# Side-chain replacements in a nanobody against a putative Se/S carrier domain

The target is the putative Se/S carrier protein-like domain-containing protein from Alkaliphilus.

Target sequence: MENSKIYVIVFDSTHSAIAAEKCLKDKKIPNEIIPTPREITASCGLSIRFNIDSLKIIKEALQNGNISINGIYELKKQGNEKLVDKLI

Starting nanobody binder, numbered sequentially like the target: QVQLVESGGGLVQAGGSLKVSCAASGRTSSDDDNAWFRQAPGKEREFVSGIFNAGKLEYADSVKGRFTISRDNTKNTVSLQMDSLKPEDTAVYYCAAFVEDEDSDDPYAIKIYWGQGTQVTVSS

All structures and binding effects here are computed predictions, untested by experiment.

## Step 1: A to Y at position 54, K to R at 56, E to D at 58, Y to W at 108

Problem: In the binder's CDR2, A54 has no steady contact, while K56 and E58 hydrogen-bond to target backbone. Y108 in CDR3 rests on target I6, L75, K76 and K82. What do these replacements do?

Solution: Predicted binding is about unchanged, so the starting design remains the current lead. Y54 meets target R38, D58 adds a bond to T14 and W108 spreads further, but R56 loses the bond to S43.

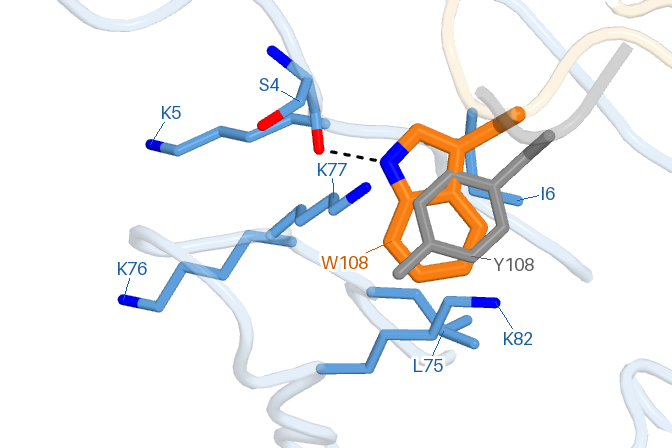
Y to W at position 108 near target I6 and L75, with the old side chain gray, the new orange and the target blue. These views use one predicted model apiece and draw its polar contacts as dashes; the discussion ignores those that don't recur across predictions.

## Step 2: F to L at position 98, Y to F at 108, A to T at 109

Problem: Binder F98 lies against target P35, Y108 covers I6 and L75, and A109 grazes R49. What follows?

Solution: The set is predicted to weaken binding greatly. No reliable bound structure emerges, leaving the cause unclear.

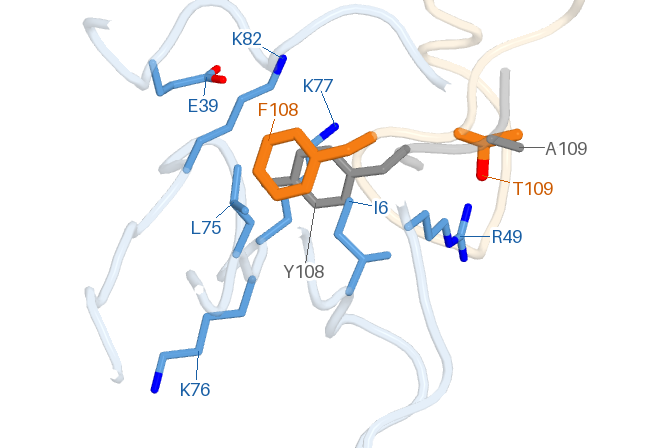
The replacements at 108 and 109 near target I6, R49 and L75.

## Step 3: D to Y at position 33, E to Y at 100

Problem: Binder D33 in CDR1 touches target P35 and forms a salt bridge with R38. E100 in CDR3 has no steady partner. How do tyrosines compare?

Solution: They are predicted to strengthen binding and enter the current lead. The binder shifts: Y33 covers target P35, G45 and L46 and bonds to T14, while Y100 contacts P35 and bonds to its backbone. Rings probably suit this nonpolar patch better than acids, and binder D31 takes over the salt bridge.

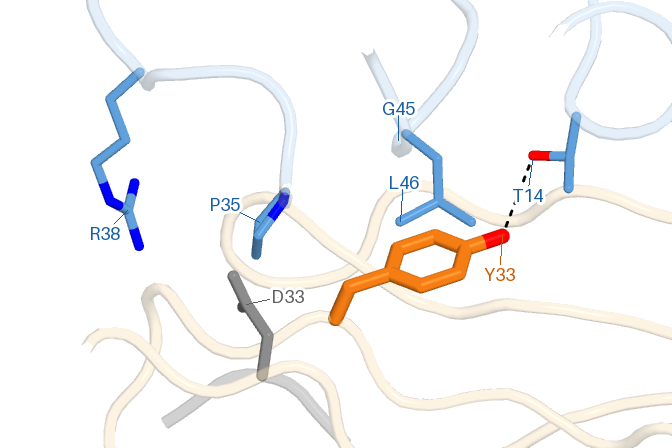
D to Y at position 33 near target P35, R38 and L46.

## Step 4: F to T at position 52, E to Q at 58

Problem: Binder F52 covers target C44 and G45, and E58 bonds to T14's side chain and backbone. What is the effect?

Solution: The pair is predicted to weaken binding. T52 hardly reaches target G45, and Q58 trades the T14 backbone bond for one to S43. Losing either the ring or the charge could be responsible.

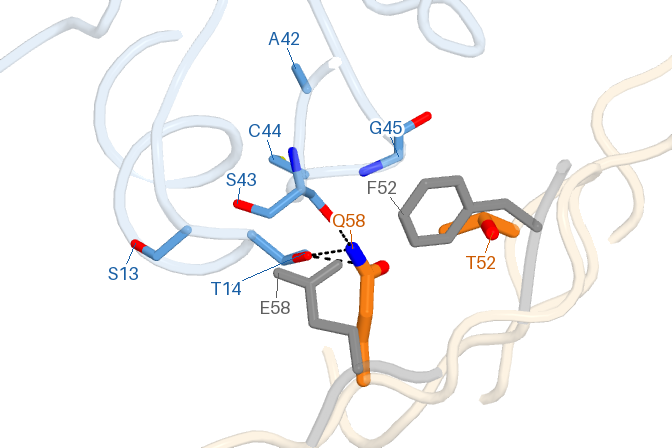
The replacements at 52 and 58 near target T14 and G45.

## Step 5: D to T at position 31, F to Y at 52, Y to K at 100, I to E at 110

Problem: Binder D31 pairs with target R38, F52 covers G45, Y100 holds P35, and I110 lies on E32 and I34. How does binding respond?

Solution: Predicted binding weakens sharply, with no dependable complex to inspect. An acid beside target E32 may be unfavorable, but no replacement is isolated.

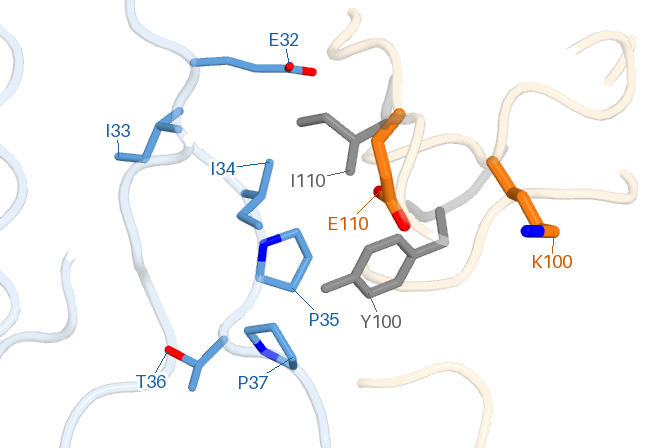
The replacements at 100 and 110 near target E32, I34 and P35.

## Step 6: Y to F at position 33, D to E at 106, Y to H at 108

Problem: Binder Y33 bonds to target T14, D106 pairs with R49, and Y108 touches I6, P37 and L75. What changes?

Solution: Predicted binding holds about level, and the current lead stays. In a shifted pose, F33 keeps target P35, E106 keeps R49, and H108 keeps I6 and P37. Y33's hydroxyl appears dispensable.

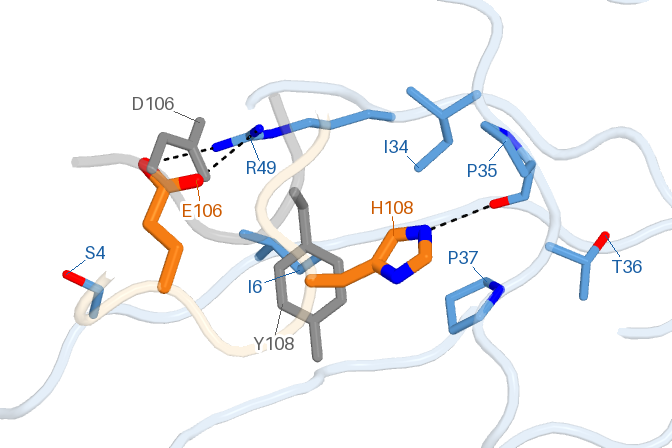
The replacements at 106 and 108 near target I6, P37 and R49.

## Step 7: K to R at position 56, Y to W at 108, I to R at 112

Problem: Binder K56 bonds to target A42's backbone, Y108 touches I6, P37 and L75, and I112 in CDR3 brushes I33. What is expected?

Solution: The trio is predicted to strengthen binding and is kept. R56 only skims the target, W108 sits on target I6 and L75, and R112 bonds to I33's backbone. R56 and W108 were in step 1's neutral set, which tentatively points to R112.

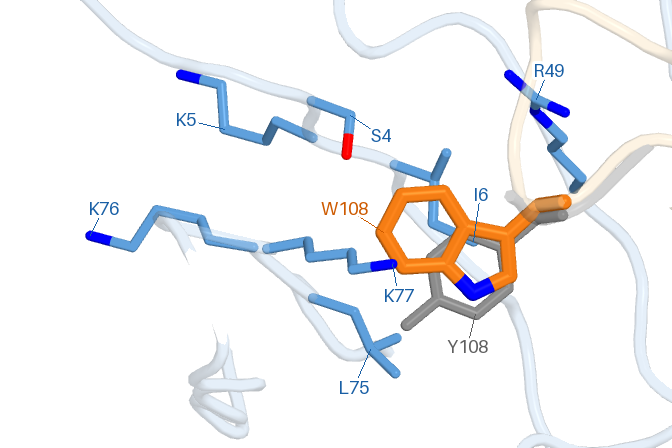
Y to W at position 108 near target I6 and L75.

## Step 8: E to A at position 58, R to F at 112

Problem: Binder E58 bonds to target T14, and R112 to I33's backbone. How do nonpolar side chains fare?

Solution: They are predicted to weaken binding greatly. The binder shifts, with A58 merely resting on target T14 and F112 grazing I33. Neither side chain can hydrogen-bond, a likely cause.

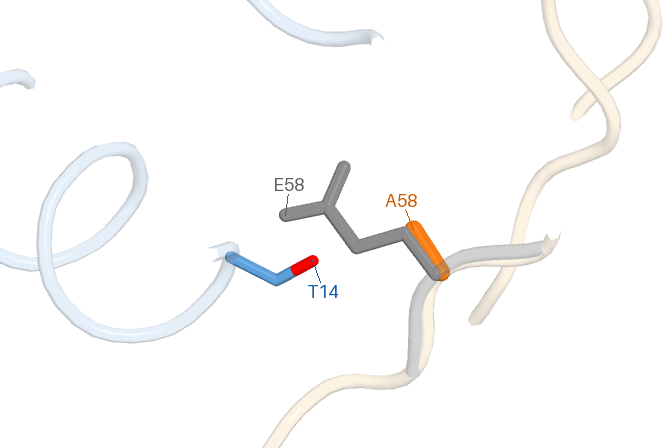
E to A at position 58 near target T14, with the old binder overlaid on the new pose.

## Step 9: F to H at position 52, D to W at 106, R to K at 112

Problem: Binder F52 covers target C44 and G45, D106 pairs with R49, and R112 bonds to I33. What results?

Solution: A steep weakening of binding is predicted. K112 keeps its bond and adds a salt bridge to target E32, but H52 retains only G45 and W106 trades R49 for contact with S4. Those losses probably dominate.

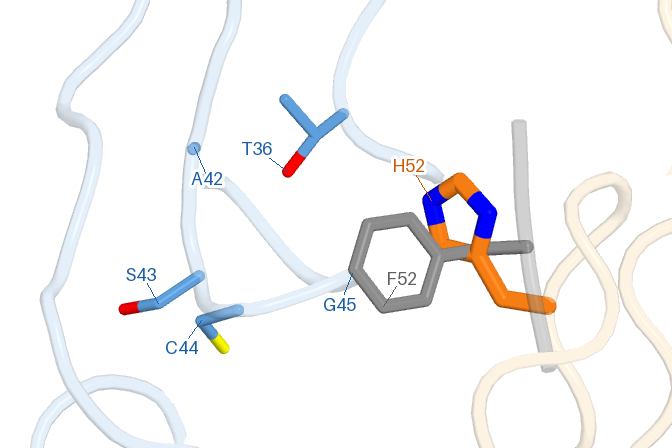
F to H at position 52 near target C44 and G45.

## Step 10: Y to R at position 33, R to I at 56

Problem: Binder Y33 covers target P35, G45 and L46, while R56 skims T41 and A42. Which way does binding move?

Solution: The replacements are predicted to weaken binding. I56 has no steady contact. R33 bonds to target T36's backbone but leaves G45 and L46 and approaches R38, where like charges probably repel.

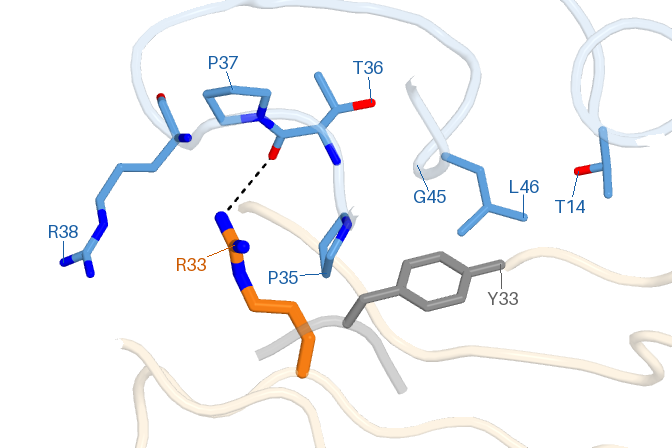
Y to R at position 33 near target P35, T36 and R38.

## Step 11: S to D at position 30, L to A at 57, E to D at 58, I to V at 110

Problem: Binder S30 grazes target R38, L57 has no steady contact, E58 bonds to T14, and I110 lies on I34 and P35. What happens?

Solution: This set is predicted to strengthen binding and joins the current lead. D30 and A57 add no contacts, D58 still bonds to target T14, and V110 keeps its packing while its backbone bonds to E32. Shorter side chains may allow a closer fit.

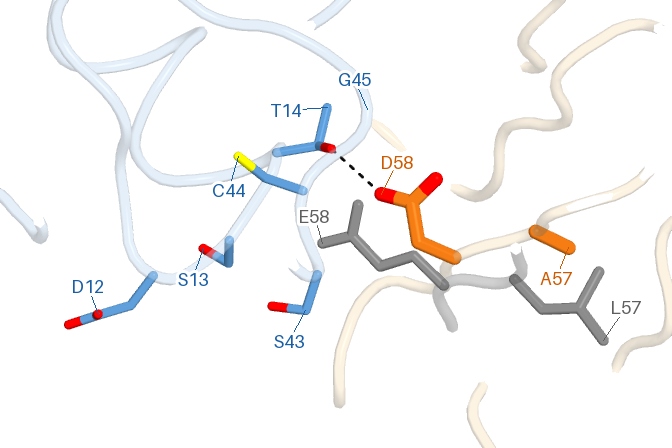
The replacements at 57 and 58 near target S13, T14 and G45.

## Step 12: N to M at position 34, N to G at 53, A to D at 54

Problem: None of these binder residues, in CDR1 and CDR2, steadily touches the target. Do the replacements matter?

Solution: They are predicted to strengthen binding and are carried forward. The new residues make no steady target contact either, so contacts do not explain the gain.

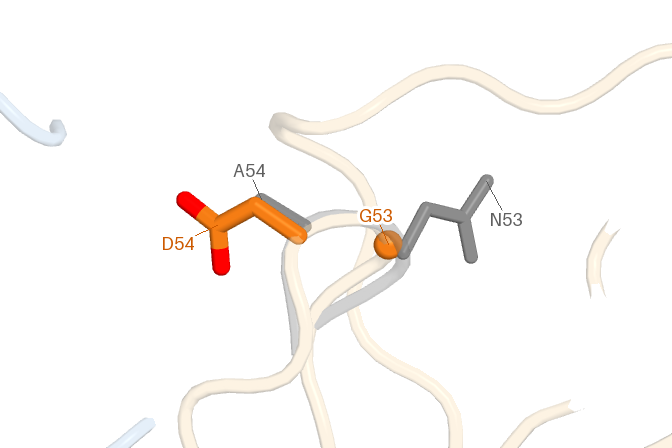
The replacements at 53 and 54, with no target residue close enough to draw.

## Step 13: D to N at position 31, Y to L at 100, D to E at 106

Problem: Binder D31 pairs with target R38, Y100 holds P35, and D106 pairs with R49. What is the outcome?

Solution: Predicted binding weakens markedly. N31 keeps only a hydrogen bond to target R38, and L100 loses P35. These are the likelier causes, since E106 retains its salt bridge and was tolerated in step 6.

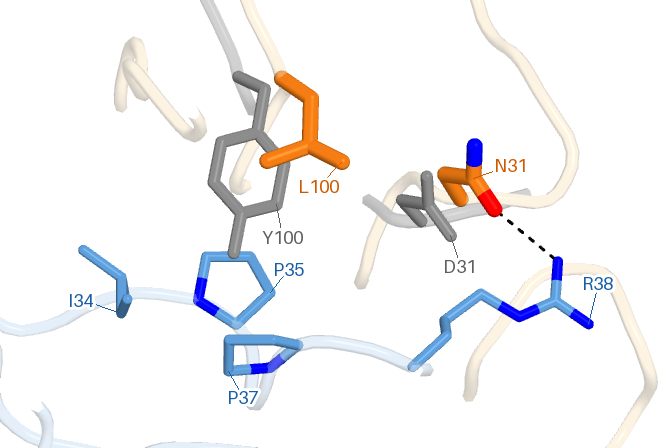
The replacements at 31 and 100 near target P35 and R38.

## Step 14: T to I at position 28, D to S at 30

Problem: In the binder's CDR1, T28 has no steady contact and D30 brushes target R38. What do the replacements bring?

Solution: Little change in binding is predicted, and neither is kept. I28 stays clear of the target and S30 bonds to target R38, suggesting that position 30 needs no charge.

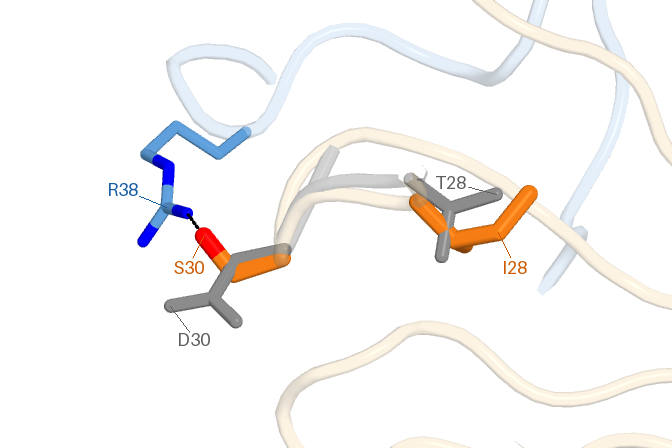
The replacements at 28 and 30, shown with target R38.

## Step 15: F to Y at position 52, D to N at 106

Problem: Binder F52 covers target P35, T36 and G45, and D106 pairs with R49. How do these close relatives perform?

Solution: They are predicted to weaken binding substantially. Y52 gains bonds to target backbone, but N106 loses the salt bridge and binder Y100 loses target P35. The new bonds apparently cannot compensate.

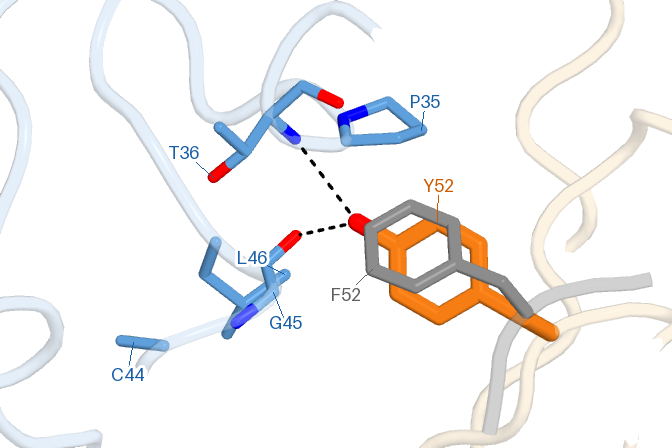
F to Y at position 52 near target P35, T36 and G45.

## Step 16: F to Q at position 52, R to D at 56, R to I at 112

Problem: Binder F52 covers target P35, T36 and G45, and R56 grazes R38. R112 now pairs with target E21, near the like-charged K25. What follows?

Solution: Much weaker binding is predicted. Q52 keeps only target G45, D56 has no steady partner, and I112 forfeits the salt bridge. Lost packing and charge pairing may both contribute.

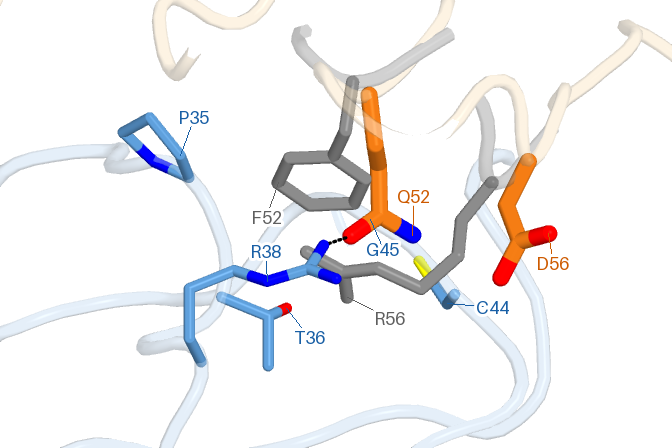
The replacements at 52 and 56 near target P35, R38 and G45.

## Step 17: S to G at position 29, F to Y at 98

Problem: Binder S29 has no steady contact, and F98 rests on target I33, P35 and L46. What is the effect?

Solution: Predicted binding barely moves, so the current lead stands. G29 remains uninvolved and Y98 keeps all three contacts, suggesting that either ring fits.

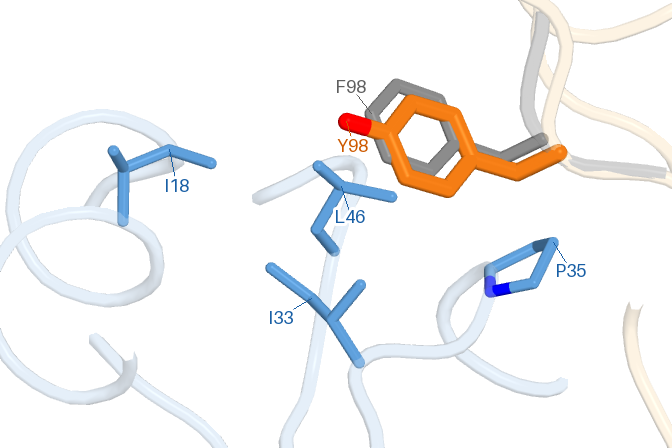
F to Y at position 98 near target I33, P35 and L46.

## Step 18: Y to T at position 33, F to L at 98

Problem: Binder Y33 and F98 both cover target P35 and L46. How do smaller side chains compare?

Solution: They are predicted to weaken binding greatly. The pose shifts, T33 hardly reaches either residue, and L98 touches only target I34 and P35. The patch probably needs broad rings.

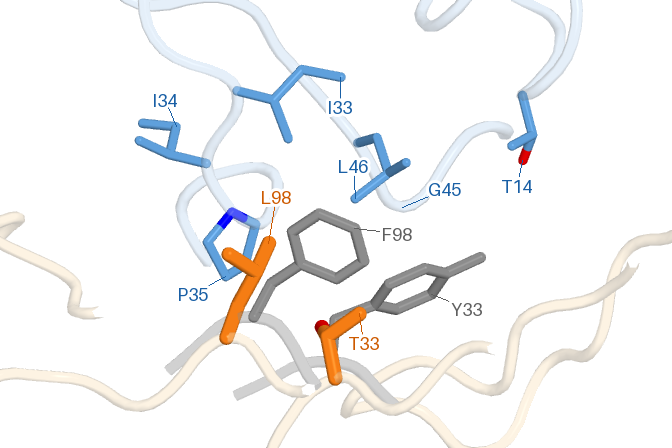
The replacements at 33 and 98 near target P35 and L46.

## Step 19: D to L at position 30, D to G at 106, W to R at 108

Problem: Binder D30 grazes target R38, D106 pairs with R49, and W108 covers I6 and L75. What results?

Solution: The set is predicted to weaken binding. L30 remains peripheral, G106 loses the salt bridge, and R108 swaps its packing for a backbone bond to target R49. Both CDR3 losses plausibly count.

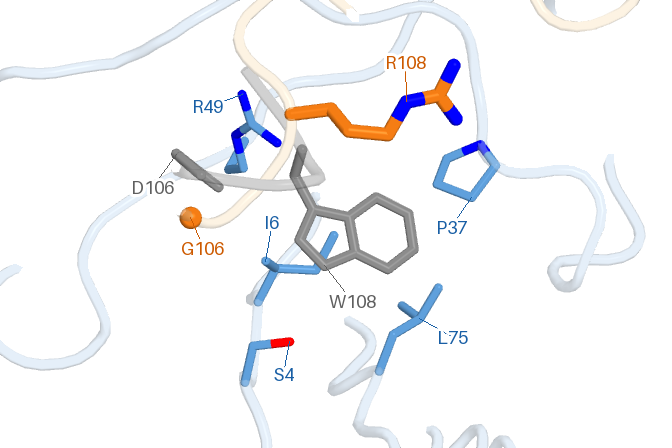
The replacements at 106 and 108 near target I6, R49 and L75.

## What this target wants from a binder

The best design combines steps 3, 7, 11 and 12 and is predicted to bind far more strongly than the start.

Final sequence: QVQLVESGGGLVQAGGSLKVSCAASGRTSDDDYMAWFRQAPGKEREFVSGIFGDGRADYADSVKGRFTISRDNTKNTVSLQMDSLKPEDTAVYYCAAFVYDEDSDDPWAVKRYWGQGTQVTVSS

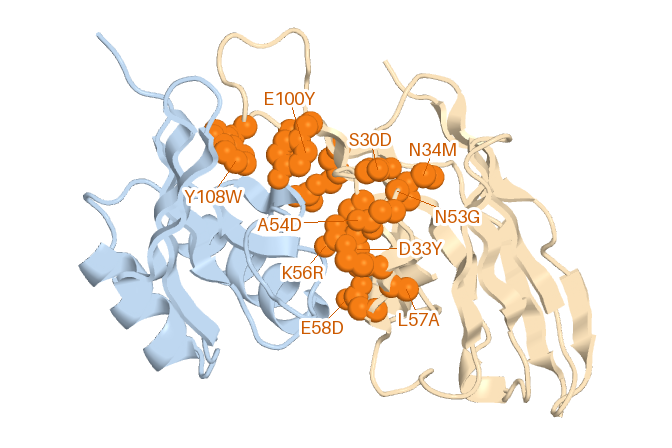
The final complex, with the target pale blue, the binder pale orange and the changed side chains as orange spheres.

The predictions favor aromatic binder residues around target P35, G45 and L46: Y or F at 33 and 98, F at 52 and Y at 100. They also favor W108 over target I6 and L75, although Y and H are tolerated, and a small hydrophobic V110 against I34 and P35.

Around this core, they favor acids at binder positions 31, 106 and 58, facing target R38, R49 and T14 respectively, and R112 near target E21.

Most replacements come in groups, so individual effects are uncertain. Still, the predictions argue against removing the core rings, replacing F52 even with Y, neutralizing those acids, making position 112 nonpolar or putting a positive charge at 33, close to target R38.